# Side-chain swaps in a nanobody against a PRC-barrel protein

The starting design is a 119-residue nanobody that sits against loops and strands of a PRC-barrel domain-containing protein from Peribacillus. All structures and binding outcomes here are computed predictions, not measurements.

Target: MRTFSLLKGLPLYSITGKKMGEACDLTISDEGKVTGVLLSRSAIFKRTLQIPLEKIDRIESEAIYLKDDDLTKIESKPYKYTLHHKDSIAGKQVIGNKTGKTIGVLEDVYFTENLGNIVAYEISNGFFSDLADGKLKIPTHNPPSLGEDTIVISEAVQ

Starting design: QVKLQESGGGLVQPGESLTLSCAVSVRISDVQLFGWYRQAPGKQREMVASIYGSGSTYYLDSVKGRFTVSRDNTKNTVKLQMNSLKPEDTAIYYCNALILRRDKLYEYWGQGTQVTVSS

Folding the sequences together gives this model.
Amino acid sequence: MRTFSLLKGLPLYSITGKKMGEACDLTISDEGKVTGVLLSRSAIFKRTLQIPLEKIDRIESEAIYLKDDDLTKIESKPYKYTLHHKDSIAGKQVIGNKTGKTIGVLEDVYFTENLGNIVAYEISNGFFSDLADGKLKIPTHNPPSLGEDTIVISEAVQ
Amino acid sequence: QVKLQESGGGLVQPGESLTLSCAVSVRISDVQLFGWYRQAPGKQREMVASIYGSGSTYYLDSVKGRFTVSRDNTKNTVKLQMNSLKPEDTAIYYCNALILRRDKLYEYWGQGTQVTVSS
């Protein structure tokens, strides 16, 4: 339960079991913390709604369950980025802070459910020829540093 | 094998303080993220505080300003200082560690320690 790819398209249910919409993105603060999930509704409700992580009761393999039944009482939390939508961080270049060199392109994040700590990055690069999928999971010991076109990370050790 | 063991729980009055400790069997610098979780009866387990290997910290809004997470590399422990305790803080508190080993994130849990705040 640690990546957006596993959440994408999952239904969100209220505490009473009413379907509220589907997960379509993550929201991310300027400090590099996941703050919530973007809820996509039917065509009659055009804008997405941020569901802060603290309003989620649990995340299961097939659904997300909310703590509440009334979306109008959910206060948004400040965020600056999304993973895939406006001000997206997916597709940004990832740069190691020791070498200053490009490691690859961000594909996904691993994060904690309650507080939104980013703990690993899924990164792609054509030069990762030793990897089966051309993707690399890079752990972190700190939050990311988010720039306009780049993400700077502390390079992990074994 | 990674082992985590909590201590410091107990019964306190509202407004009092407790310090929880988590003894860790691996070097603290090898852990990506430590978390303190709690579980009240009939509720889901929730993370209340976390600390990165770098020392950066995050808190659940309802405990922010009252709880402080820290680590002591020399004693190989992670601590949770809980001030201004309230009855709603009553729960079993768990220490958690996330470690990336090659291609997998591994999650390790302590046994838990009871914190009870009575009226």
């Amino acid at each position: 339960m640690r990546t957006f790819s596993l959440l994408k398209g999952l239904p969100l249910y209220s505490i009473t079991g009413k379907k509220m919409g589907e997960a379509c993105d993550l929201t991310i603060s300027d400090e590099g913390k996941v703050t919530g999930v973007l809820l996509s509704r039917s065509a009659i409700f055009k804008r997405t709604l941020q569901i802060p992580l603290e309003k989620i009761d649990r995340i299961e393999s097939e659904a997300i369950y909310l703590k509440d039944d009334d979306l109008t009482k959910i206060e948004s939390k400040p965020y600056k980025y999304t993973l895939h939508h406006k001000d997206s961080i997916a597709g940004k270049q990832v740069i190691g802070n020791k070498t200053g060199k490009t490691i690859g392109v961000l594909e996904d994040v691993y994060f904690t459910e309650n507080l939104g700590n980013i703990v690993a990055y899924e990164i792609s690069n054509g030069f990762f020829s030793d990897l089966a999928d051309g993707k690399l999971k890079i752990p972190t010991h700190n939050p990311p540093s988010l720039g306009e076109d780049t993400i700077v990370i502390s390079e992990a050790v074994q | 094998q990674v082992k985590l063991q909590e201590s410091g729980g107990g019964l306190v009055q509202p407004g009092e303080s407790l310090t929880l400790s988590c003894a860790v069997s691996v070097r603290i610098s090898d852990v990506q993220l430590f978390g303190w979780y709690r579980q009240a009866p009939g509720k889901q387990r929730e993370m209340v505080a976390s600390i990165y290997g770098s020392g950066s910290t995050y808190y659940l809004d309802s405990v922010k300003g009252r709880f402080t997470v820290s680590r002591d590399n020399t004693k190989n422990t992670v601590k949770l200082q809980m001030n201004s305790l309230k009855p709603e803080d009553t729960a079993i508190y768990y220490c958690n560690a996330l470690i990336l080993r090659r291609d997998k994130l591994y999650e390790y849990w302590g046994q838990g320690t009871q914190v009870t705040v009575s009226s």

Numbering is sequential along each chain. In the binder's CDR2, Tyr52 lies against target Asn117, Ile118, His141, Asn142 and Pro143, and hydrogen-bonds to the Ile118 backbone. CDR1 meets target Asn117, Val119, Pro139 and His141, while CDR3 reaches target Tyr110, Lys137 and Pro139. From the framework, Met47 and Leu60 rest on the target loop around Leu115, and Asp61 forms a salt bridge with target Lys77. This design is the first running best, and each variant is made from the running best of the moment.

(1) Put simply, Tyr52Gln is predicted to make the binder stick far less tightly. Glutamine can still form hydrogen bonds, but it lacks the broad ring that spans the target loops bearing Ile118 and His141. The variant has no reliable pose, so lost packing is only a likely explanation.

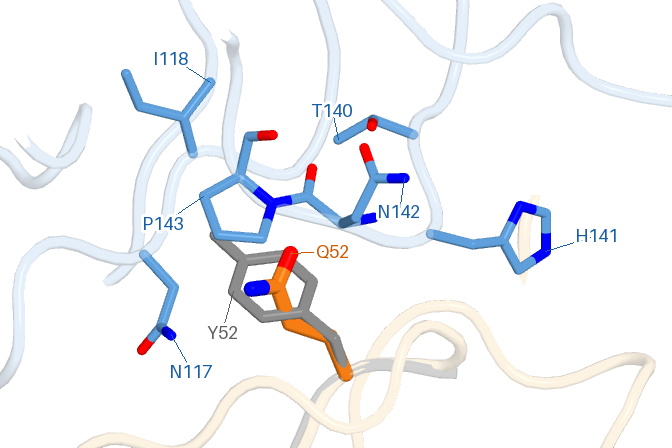
Binder Tyr52Gln is laid onto the earlier pose, with the old side chain gray, the new one orange, and target residues including Ile118 and His141 blue. In every panel, a dashed line is a polar contact in that particular model; the text goes by what most predictions agree on, which may be fewer bonds.

(2) Binding is modelled for Leu33Glu+Leu105Ile, and the pair hurts it greatly. Beforehand, Leu33 in CDR1 rests on target Asn117 and Val119, and Leu105 in CDR3 on target Tyr110; afterwards, the binder cannot be placed with confidence. Burying a charge beside valine may be costly, but the effects of the two swaps cannot be separated.

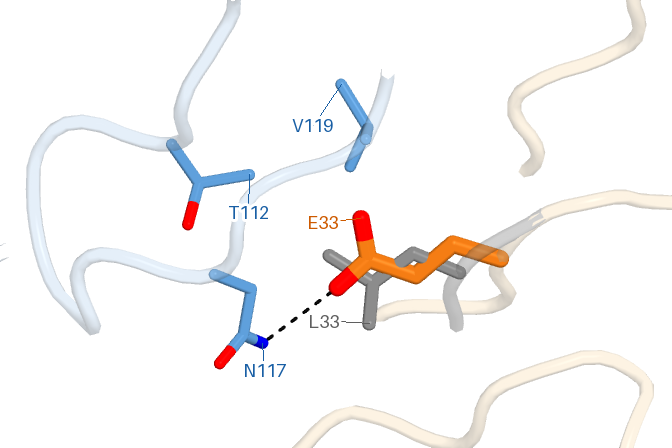
Binder Leu33Glu is shown with target Thr112, Asn117 and Val119.

(3) Predicted binding strength for Leu33Met+Gly53Met is lower than for the running best. Binder Met33 keeps leucine's contacts, and Met53 in CDR2 presses on target His141, which glycine only grazes. However, binder Gln32 loses its hydrogen bond and packing with that histidine. The added bulk may displace a better partner, though neither swap is tested alone.

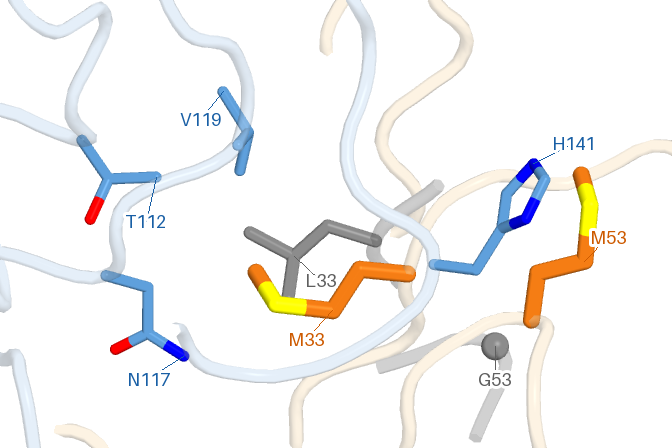
Binder Leu33Met+Gly53Met is shown with target Asn117, Val119 and His141.

(4) Tyr52His is expected to make the binder hold the target much less tightly. Histidine retains an aromatic ring, yet no dependable pose emerges. Its smaller, more polar ring probably cannot both cover tyrosine's footprint and reach the backbone of target Ile118.

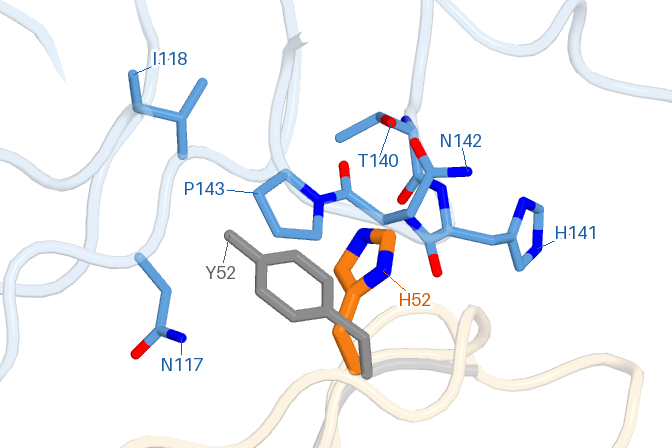
Binder Tyr52His is laid onto the earlier pose beside target Asn117, Ile118 and His141.

(5) When Leu100Val is evaluated, it neither helps nor hurts predicted binding appreciably. The shorter CDR3 side chain still rests on target Pro139, suggesting that valine is enough for this nonpolar contact. Binder Asp103 loses its backbone hydrogen bond to target Lys137 without evident net cost. The running best is unchanged.

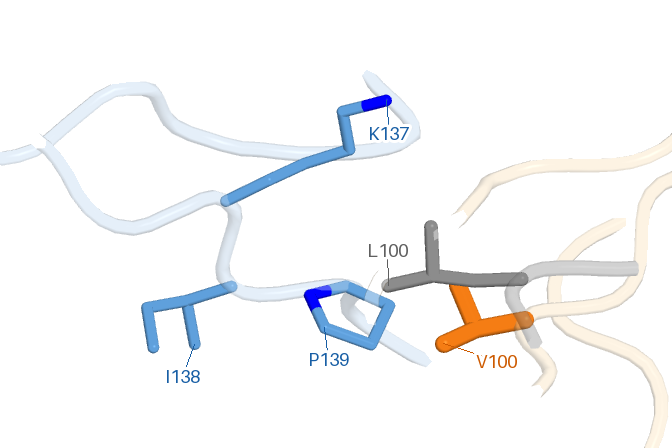
Binder Leu100Val is shown with target Lys137, Ile138 and Pro139.

(6) Computed binding strength for Leu98Asp is far below that of the running best. Leu98 in CDR3 only brushes target Thr112 and Val119, and the aspartate variant has no trustworthy pose. A charged group here probably gives up water without finding a partner, so even a light contact can be sensitive to chemistry.

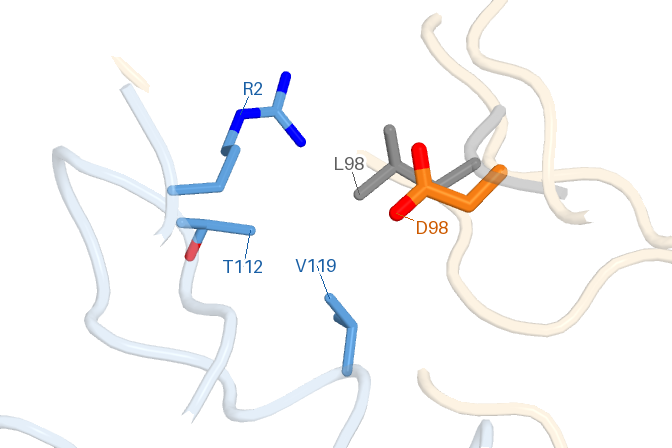
Binder Leu98Asp is laid onto the earlier pose beside target Arg2, Thr112 and Val119.

(7) In short, Tyr58Pro loosens the binder's predicted grip. This CDR2 position trades packing against target Lys33 for packing against target Asn117. Meanwhile, binder Leu33 loses contact with target Asn117, and binder Met47 with target Asn114. Proline's constrained backbone may shift its surroundings, outweighing any relief as binder Asp61 parts from the like-charged target Glu54.

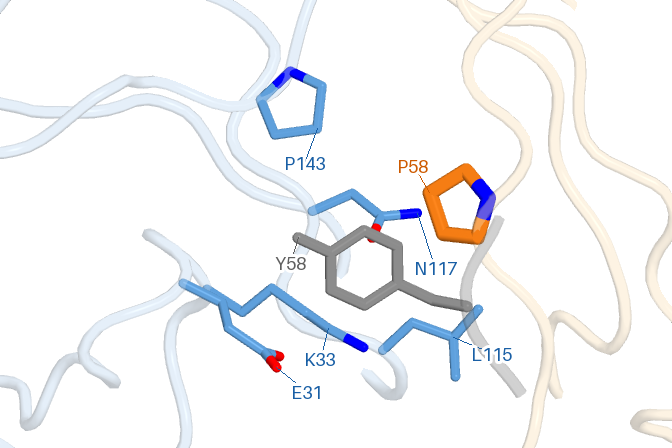
Binder Tyr58Pro is shown with target Lys33, Asn117 and Pro143.

(8) Binding is computed for Tyr52Val+Ser54Leu, which harms it severely. The pair removes the tyrosine ring and puts a bulky nonpolar group at binder Ser54, a residue that hydrogen-bonds to the backbone of target His141 and touches Asn142. The new contacts are uncertain, and either swap could contribute.

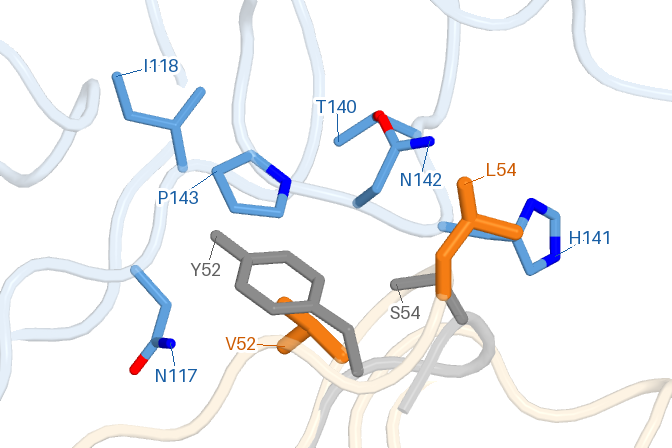
Binder Tyr52Val+Ser54Leu is laid onto the earlier pose beside target Ile118, His141 and Asn142.

(9) Modelled affinity for Tyr52Asn+Tyr58Ser seems far lower than for the running best. Small polar side chains replace the rings lying against target Ile118 and Lys33, respectively, and no convincing pose results. Earlier variants cast suspicion on the loss of binder Tyr52, but this pair cannot show what either swap does alone.

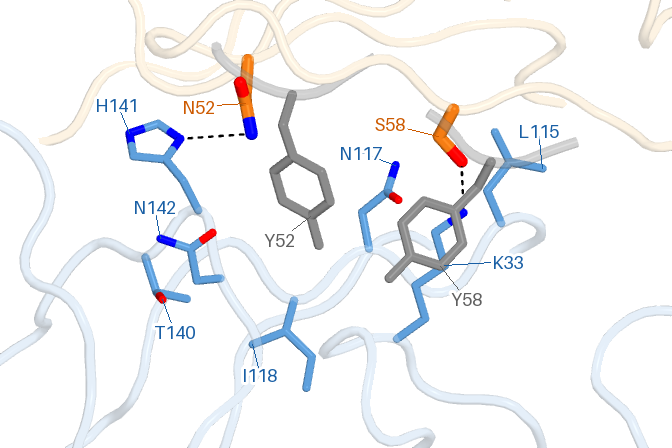
Binder Tyr52Asn+Tyr58Ser is shown with target Lys33, Asn117, Ile118 and His141.

(10) Put simply, Tyr52Ile makes the binder stick far less tightly in the prediction, leaving its placement unresolved. Isoleucine is hydrophobic but offers neither a flat face nor a hydroxyl for the target Ile118 backbone. Taken with glutamine and histidine, it suggests that this site needs tyrosine's combination of shape, reach and hydrogen bonding.

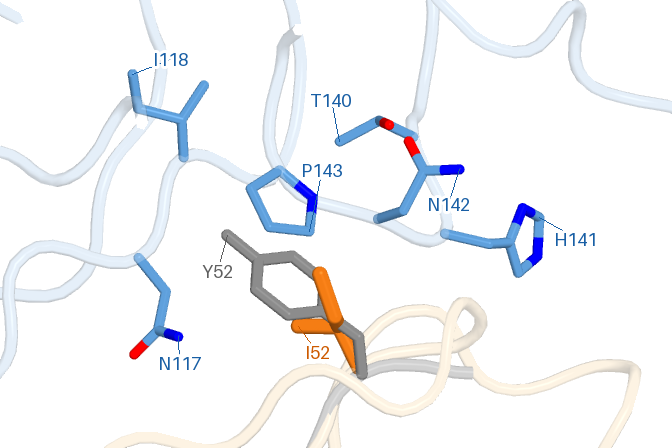
Binder Tyr52Ile is laid onto the earlier pose beside target Ile118, His141 and Pro143.

(11) On evaluation, Ser29Val+Tyr59Arg hurts predicted binding. Both before and after, binder position 29 only skims target His141, and position 59 target Leu115. Binder Ser54 stops packing against target Asn142, but the contacts do not clearly explain the decline or identify the swap responsible.

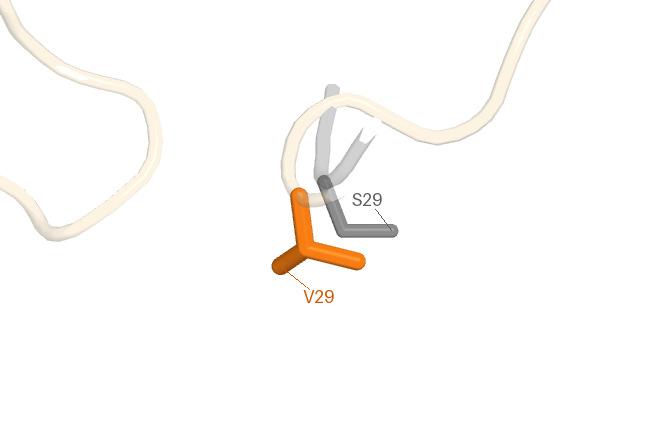
Binder Ser29Val is shown, with no target residue near enough to draw.

(12) Predicted binding strength for Leu98Ile is higher than for the running best. Where leucine grazes target Thr112 and Val119, isoleucine settles against target Met1 and Val119. Binder Leu105 also gains contact with target Ala120, although binder Gln32 loses its packing on target His141. Branching nearer the backbone seems to fit this nonpolar patch better, and the patch's character would also account for the aspartate result. This variant becomes the running best.

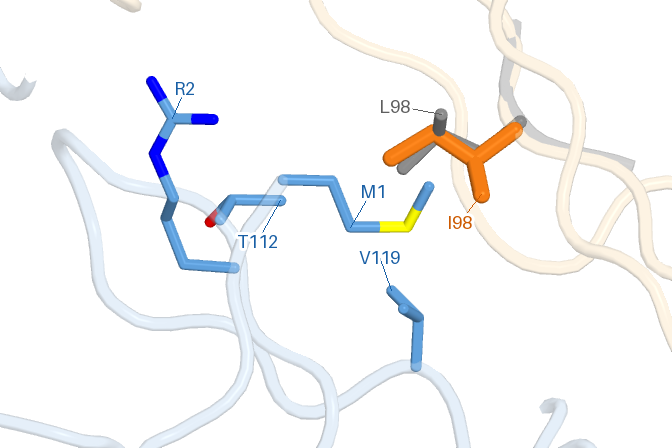
Binder Leu98Ile is shown with target Met1, Thr112 and Val119.

(13) Ser50Ile is predicted to make the binder cling much less tightly. Ser50 in CDR2 hydrogen-bonds to target Asn117, which an isoleucine side chain cannot do. The larger group may also crowd the site, though there is no reliable pose to confirm this. Serine stays.

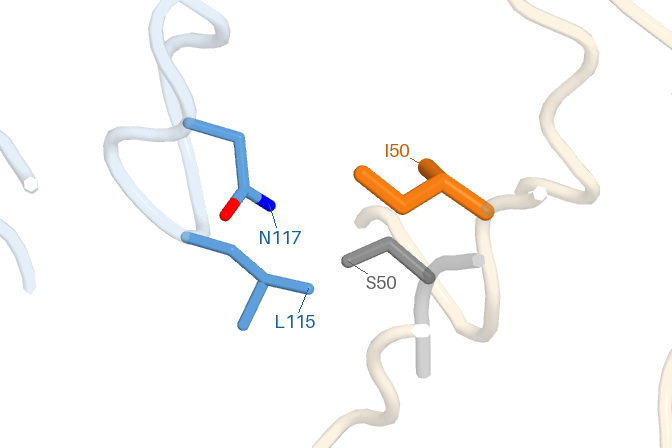
Binder Ser50Ile is shown with target Leu115 and Asn117.

(14) Binding is modelled for Tyr58Ser, and the swap helps. In the running best, the tyrosine leans on target Lys33 and Pro143; serine instead hydrogen-bonds to target Lys33 and Asn117. These polar partners apparently suit a small hydroxyl side chain better than tyrosine or proline. The same swap appears in variant 9, where Tyr52Asn probably masks any benefit. It now joins Leu98Ile in the running best.

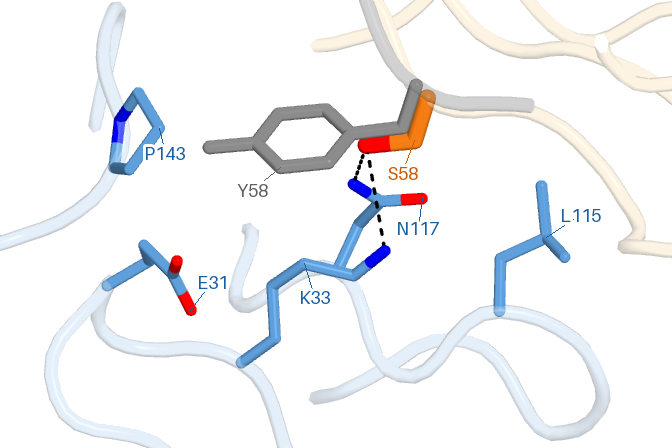
Binder Tyr58Ser is shown with target Lys33, Asn117 and Pro143.

(15) Computed binding strength for Leu100Val+Asp103Asn exceeds that of the running best. Binder Leu100 here touches target Lys137 and Pro139, and valine keeps only the proline contact. Binder Asp103 has a backbone hydrogen bond to target Lys137, whereas Asn103 bonds to the backbones of target Lys135 and Lys137 and rests against Leu136. Packing is lost between binder Met47 and target Asn114, and between binder Leu105 and target Ala120. Unlike a carboxylate, asparagine's amide can donate hydrogen bonds, which may explain the gain. Still, Asp103Asn is never tested alone, and Leu100Val's neutral result comes from an earlier background, so the credit belongs to the pair. Both are carried forward.

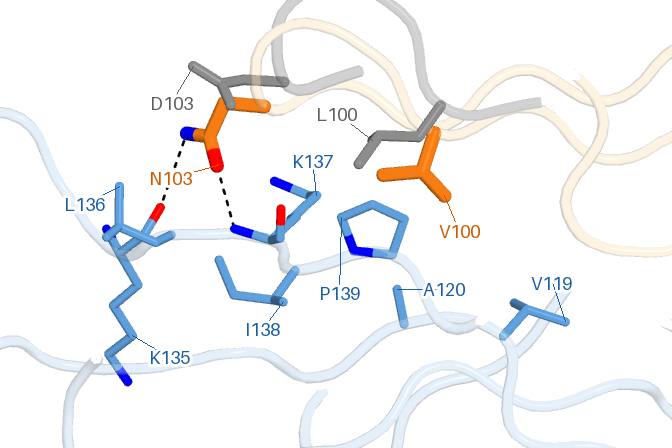
Binder Leu100Val+Asp103Asn is shown with target Lys135, Leu136, Lys137 and Pro139.

(16) With Ile28Val, the binder is expected to stick about as tightly as before. Neither side chain at this CDR1 position makes lasting contact with the target, so trimming it plausibly changes little. The swap is not kept.

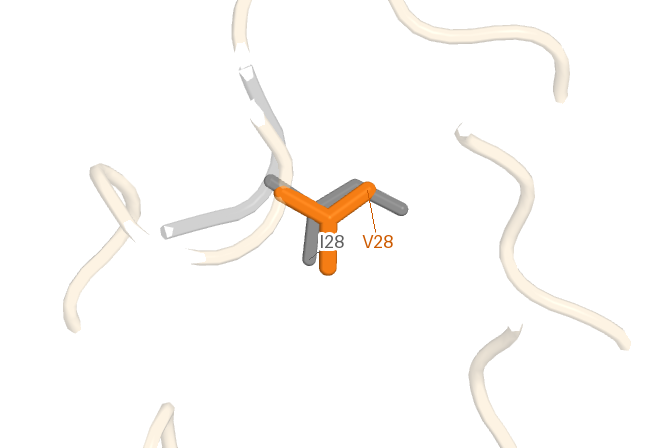
Binder Ile28Val is shown, with no target residue near enough to draw.

The overall best design carries Tyr58Ser+Leu98Ile+Leu100Val+Asp103Asn. It is predicted to bind far better than the starting design, and its interface is modelled with confidence.

Final design: QVKLQESGGGLVQPGESLTLSCAVSVRISDVQLFGWYRQAPGKQREMVASIYGSGSTSYLDSVKGRFTVSRDNTKNTVKLQMNSLKPEDTAIYYCNAIIVRRNKLYEYWGQGTQVTVSS

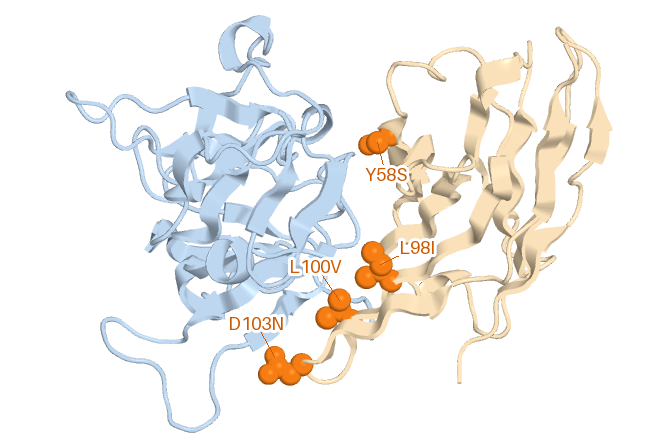
The final complex is shown with the target pale blue, the binder pale orange, and side chains that differ from the start as orange spheres.

Against this target, the predictions favor a CDR2 built around Tyr52, with its ring spanning the target loops and a hydrogen bond to the Ile118 backbone. Around it they favor small hydrogen-bonding residues: Ser50 for target Asn117, and Ser58 for target Lys33 and Asn117. In CDR3 they favor branched nonpolar side chains, with Ile98 against target Met1 and Val119, and valine or leucine at 100 against target Pro139. Alongside Val100, they favor a neutral amide at 103 facing the target backbone.

The modelled interface also retains binder Gln32 and Ser54 at target His141, binder Leu33 at target Val119, binder Leu105 at target Tyr110, and framework Met47 and Leu60 at target Leu115, although none is tested individually. The predictions disfavor every tested replacement of binder Tyr52, a negative charge at 98, a bulky nonpolar group at 50 and proline at 58. Paired swaps warn, less certainly, against charge at 33 and added bulk at 53 or 54.